The target was a chalcone isomerase domain-containing protein from Betaproteobacteria.

Target sequence: MQAQEFLDQVHPVSPAWQSQGTGTLTWSVFSVYHATLWTSGPLVLEAGEPANPHFALQFSYLRNVSAESIVEASQREIARLAEPTLEQMQRWEAALRKVMPDAHRGDVLWMIFERGQAVSFHHADGALGRIADPDLAIAMAHIWFHPDCHSQRLRLQLLKET

Starting minibinder sequence: NLSPSEAQEKEERENRIDELFEQINKTENAIAKVEALKKADGGKAGEYEKQIQALRAIKHSLEQQIKALQAQ

All structures and effects on binding described here were computed rather than measured.

## Mutant 1: N25→R

N25→R, in binder helix 1, scored far below the starting design, which remained the reference. N25 had rested against target S69 and hydrogen-bonded to target R76. The mutant could not be placed reliably; a long, positive side chain may have been repelled by R76.

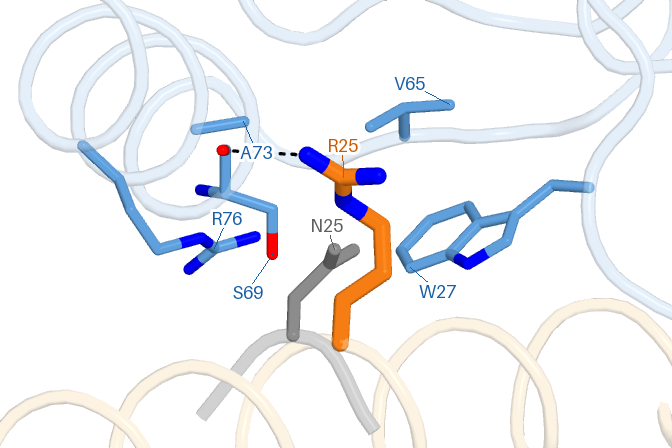
N25→R near target S69 and R76, with the old side chain gray, the new one orange and target residues blue. In every panel, a dashed line is a polar contact in that particular model; the text follows the consensus of the predictions, so the two can differ.

## Mutant 2: N29→T

With N29→T in helix 1, computed binding went up. Asparagine had only packed against target E72, whereas threonine hydrogen-bonded to both E72 and R76, probably because its hydroxyl can both donate and accept. Binder E28 also gained contact with target W27. This mutant became the reference.

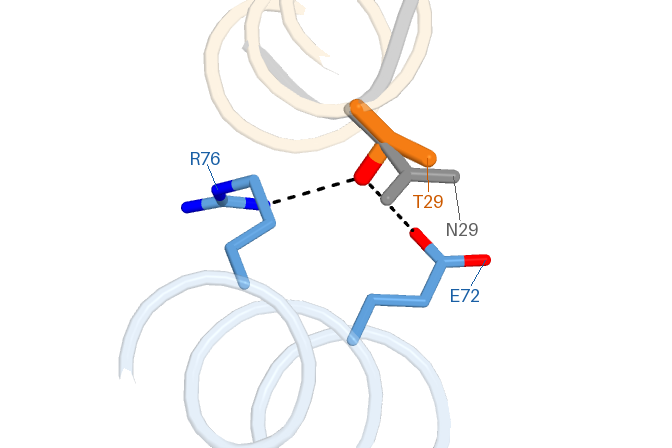
N29→T with target E72 and R76.

## Mutant 3: D18→Q, E22→F, N25→V, E28→N

Together, D18→Q, E22→F, N25→V and E28→N scored far below the reference. Helix 1 lost the D18 salt bridges to target R63 and R105 and the E22 hydrogen bonds to target S66 and S69. The binder adopted another pose, with Q18 against target R80, F22 against R76, and V25 and N28 reaching E93. Removing several polar anchors probably released the original arrangement.

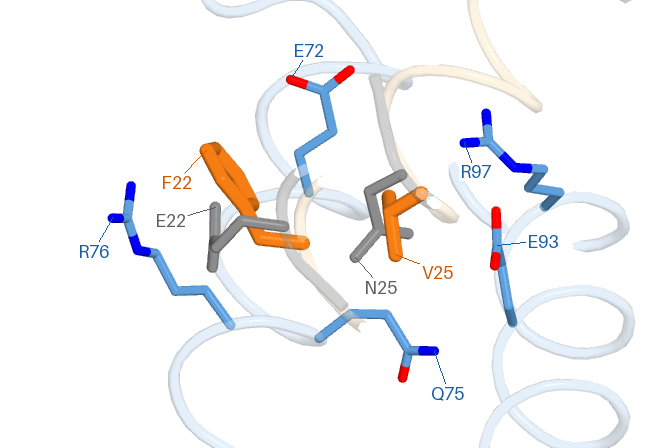
N25→V and E22→F near target E72, R76 and E93, with the old binder overlaid on the new pose.

## Mutant 4: E14→D, F21→Y, E22→D, E28→N

Computed binding fell sharply with E14→D, F21→Y, E22→D and E28→N, and no dependable pose emerged. The shorter acids may have reached target R63 and S66 less well. Tyrosine also added a hydroxyl where F21 had met a hydrophobic patch of target W27, F30, V32 and V65. The individual effects could not be separated.

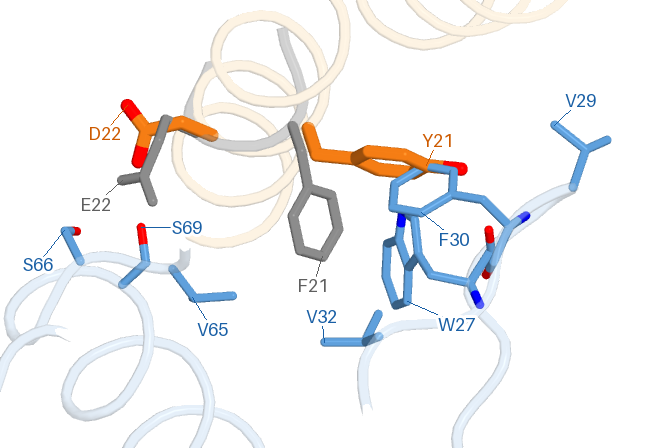
F21→Y and E22→D overlaid on the reference pose, near target W27, F30, S66 and S69.

## Mutant 5: N25→F

N25→F scored well below the reference. The ring packed against target W27, V65 and S69, but the hydrogen bonds from position 25 to target R76 disappeared, as did one from the binder E14 backbone to R105. Binder E28 traded packing on R76 for a salt bridge and hydrogen-bonded to W27. These gains apparently could not replace the asparagine.

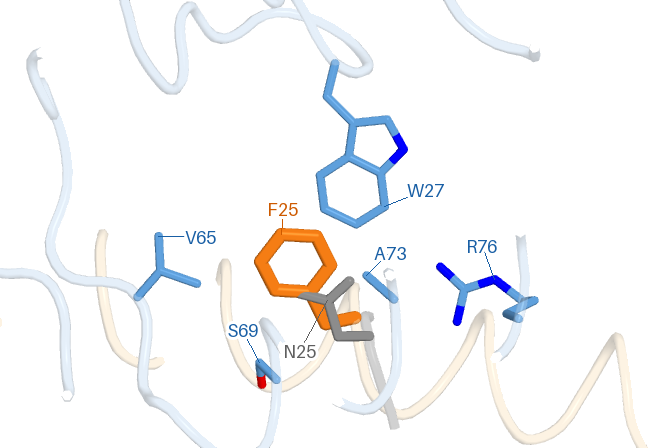
N25→F with target W27, V65, S69 and R76.

## Mutant 6: E14→L, N15→F, D18→S, E28→Q

Combining E14→L, N15→F, D18→S and E28→Q drove computed binding far down. The model gave no trustworthy pose. Binder E14, N15 and D18 had formed a polar cluster facing target R63 and R105, and neutral replacements plausibly left those arginines without partners.

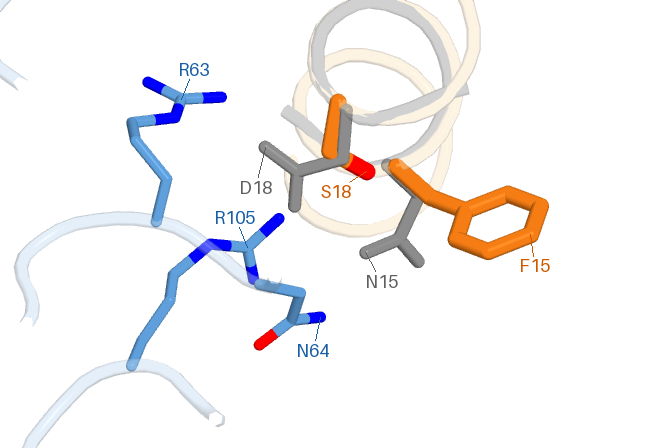
D18→S and N15→F overlaid on the reference pose, near target R63, N64 and R105.

## Mutant 7: D18→E

D18→E, in helix 1, scored far below the reference. Aspartate had formed salt bridges with target R63 and R105 and hydrogen bonds with N64; glutamate merely packed against N64. The binder's E11 salt bridge to R105 and its E14 backbone bonds to both arginines also vanished, despite gains at N25 and E28. Since charge was conserved, one extra methylene seemed enough to disrupt this network.

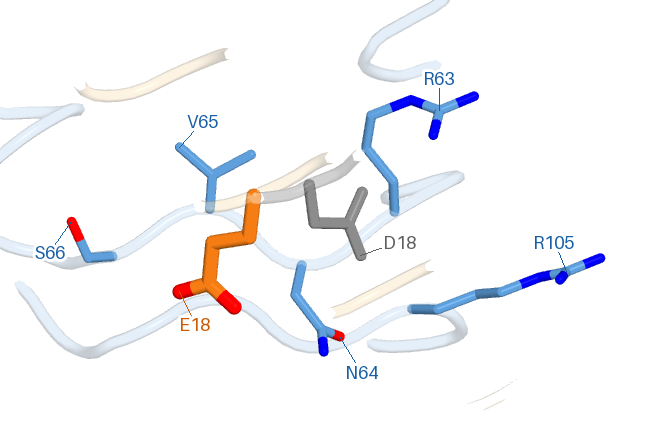
D18→E with target R63, N64 and R105.

## Mutant 8: E14→K, E28→Y, T29→D, A32→S

Computed binding dropped steeply after E14→K, E28→Y, T29→D and A32→S, leaving the pose uncertain. In the reference arrangement, K14 would have faced target R63 and D29 target E72, both like-charge pairings. The other edits altered side chains that had rested on target R76, so no single cause was established.

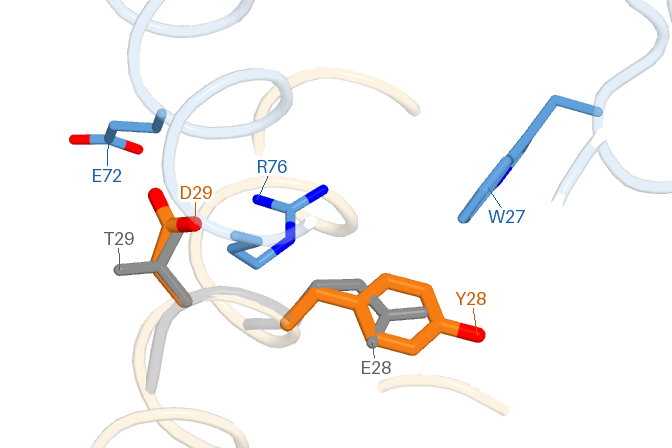
E28→Y and T29→D overlaid on the reference pose, near target W27, E72 and R76.

## Mutant 9: D18→V, E22→F, K59→R, Q70→T

The mutant carrying D18→V, E22→F, K59→R and Q70→T scored far below the reference. It had no convincing pose. K59 and Q70, in helix 2, had only grazed the target, so the likelier cause was hydrophobic replacement of the two helix 1 acids that had bonded to target R63, R105, S66 and S69.

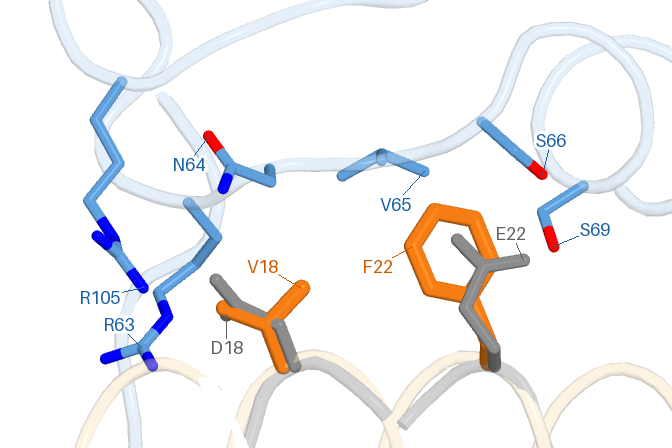
E22→F and D18→V overlaid on the reference pose, near target R63, S66, S69 and R105.

## Mutant 10: E22→M

Computed binding went down with E22→M. Glutamate had hydrogen-bonded to target S69 and to the side chain and backbone of S66, at the start of a target helix. Methionine, lacking a carboxylate, only brushed these serines. Binder N25 gained a bond to the S69 backbone, while E11 lost its salt bridge to R105.

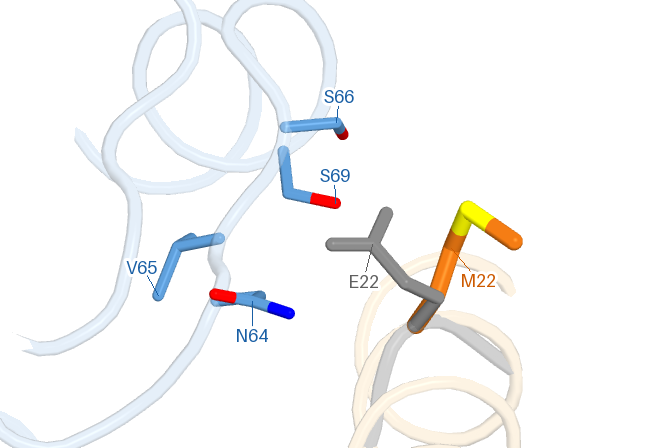
E22→M with target S66 and S69.

## Mutant 11: E22→D

E22→D scored below the reference. Aspartate retained hydrogen bonds to both target serines but lost the packing against S66 and the bond to its backbone. Position 22 therefore appeared to need glutamate's reach as well as its carboxylate.

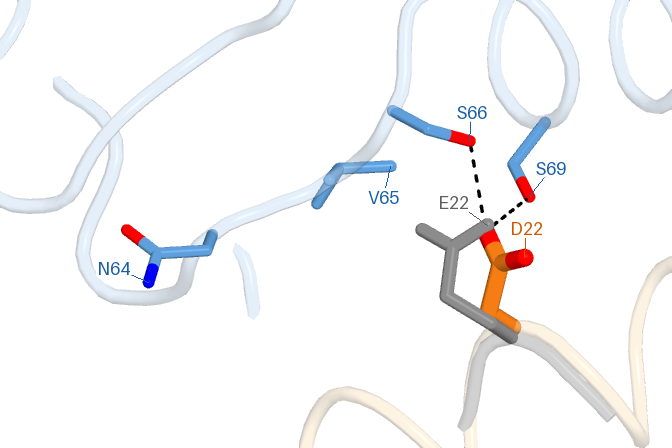
E22→D beside target S66 and S69.

## Mutant 12: T29→H

T29→H sent computed binding down. Histidine lay against target E72 without threonine's hydrogen bonds to E72 and R76, perhaps because the ring could not match the hydroxyl's geometry. Binder E28 left target W27 and formed a salt bridge with R76, while helix 2 gained packing on W27, apparently without making up the loss.

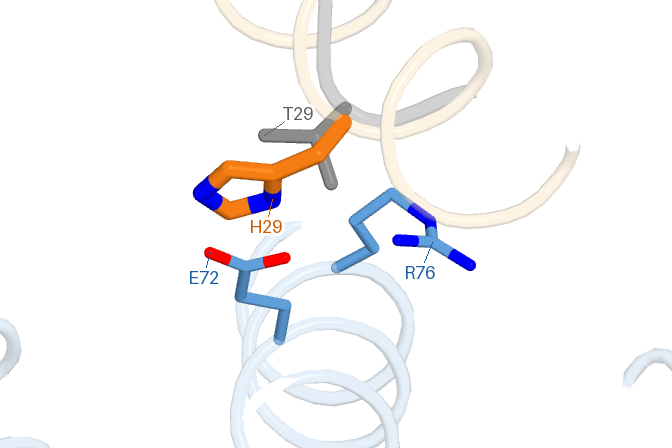
T29→H with target E72 and R76.

## Mutant 13: F21→W

The F21→W mutant scored below the reference. Tryptophan touched the same target residues as phenylalanine: W27, F30, V32 and V65. The only contact lost was the salt bridge from binder E11 to target R105. The larger ring may have shifted helix 1, but the contacts did not clearly explain the decline.

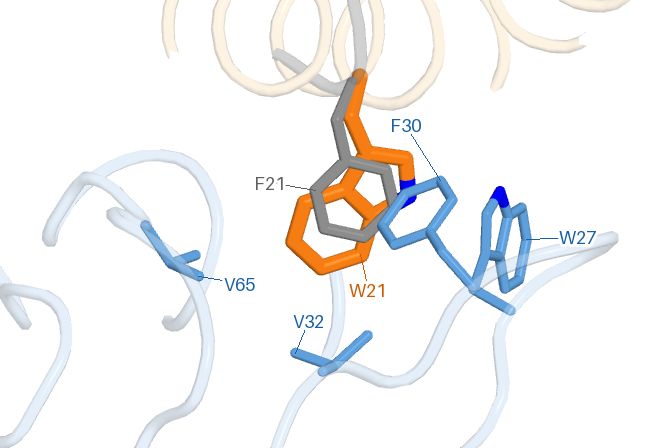
F21→W with target W27, F30, V32 and V65.

## Mutant 14: I24→L, E28→S, T29→W, Q70→M

With I24→L, E28→S, T29→W and Q70→M, computed binding went down substantially. Positions 24 and 28 lost their packing on target W27. W29 covered target E72, Q75 and R76 without threonine's hydrogen bonds, and the binder N25 backbone lost its bond to R76. M70 gained packing on target V29 and F30, but the helix 1 losses probably dominated.

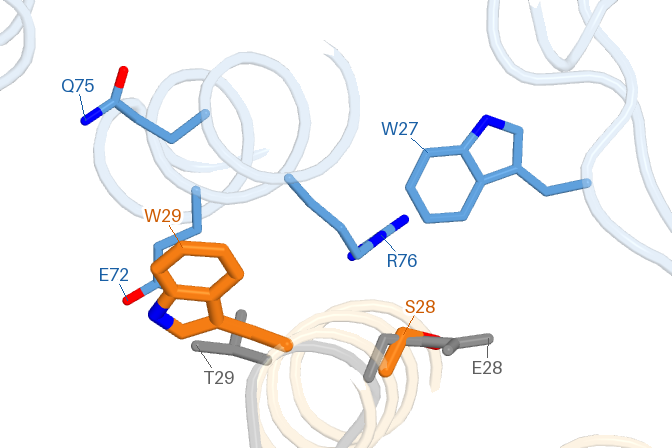
T29→W and E28→S with target W27, E72, Q75 and R76.

## Mutant 15: Q23→K, E28→L, K59→Q, Q70→M

Q23→K, E28→L, K59→Q and Q70→M together scored above the reference. L28 kept the contacts with target W27 and R76, offering a more hydrophobic surface to the indole. M70 packed against target V29 and F30, which glutamine had scarcely reached. Position 23 still made no lasting contact, and position 59 still only skimmed W27. Better hydrophobic packing was a plausible explanation, although no edit was isolated. All four were carried into the new reference.

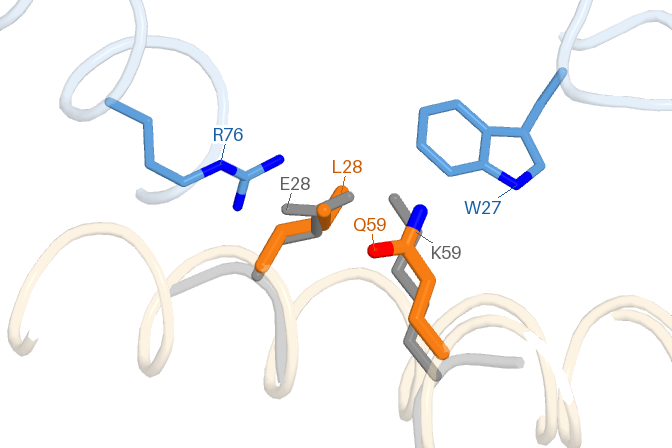
E28→L and K59→Q with target W27 and R76.

## Mutant 16: N25→M, L28→E, K67→H, M70→D

N25→M, L28→E, K67→H and M70→D scored far below the reference. M25 packed against target V65 and S69 but lost the hydrogen bonds to R76, echoing N25→F. D70 gave up most of methionine's contact with target V29 and F30, and the binder E14 backbone lost its bond to R105. H67 still touched V29, and E28 added a salt bridge to R76, which evidently did not compensate.

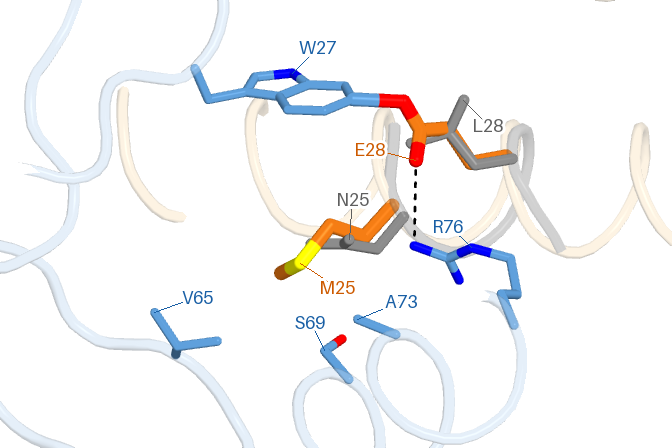
N25→M and L28→E with target W27, V65, S69 and R76.

## Final design

Mutant 15 was the best design and scored far above the start, with a confidently predicted interface. It carried Q23→K, E28→L, N29→T, K59→Q and Q70→M.

Final sequence: NLSPSEAQEKEERENRIDELFEKINKTLTAIAKVEALKKADGGKAGEYEKQIQALRAIQHSLEQQIKALMAQ

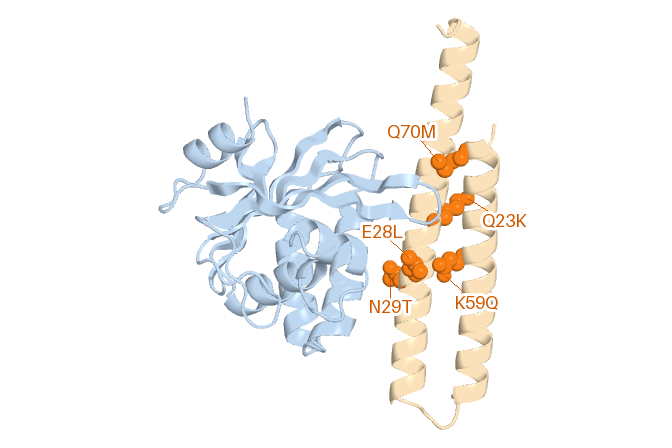
The final complex, with the target pale blue, the binder pale orange and side chains differing from the start as orange spheres.

The predictions favored precisely sized polar residues along binder helix 1. D18, supported by E14 and N15, engaged target R63 and R105; E22 bonded to target S66 and S69; and N25 and T29 bonded to target R76. T29's earlier bond to E72 was absent from the final model. Binder K26 and K39 paired with target E68 and E83, though neither was varied.

On the target's hydrophobic patch of W27, V29, F30 and V32, the favored design placed F21 centrally, flanked by I24, L28, I66 and M70. Support for L28 and M70 came only from combined edits. The predictions argued against changing the length of the acids at 18 and 22, removing their charge, or putting bulkier side chains at 21, 25 or 29. Added hydrophobic contact did not improve computed binding when it displaced the polar anchors.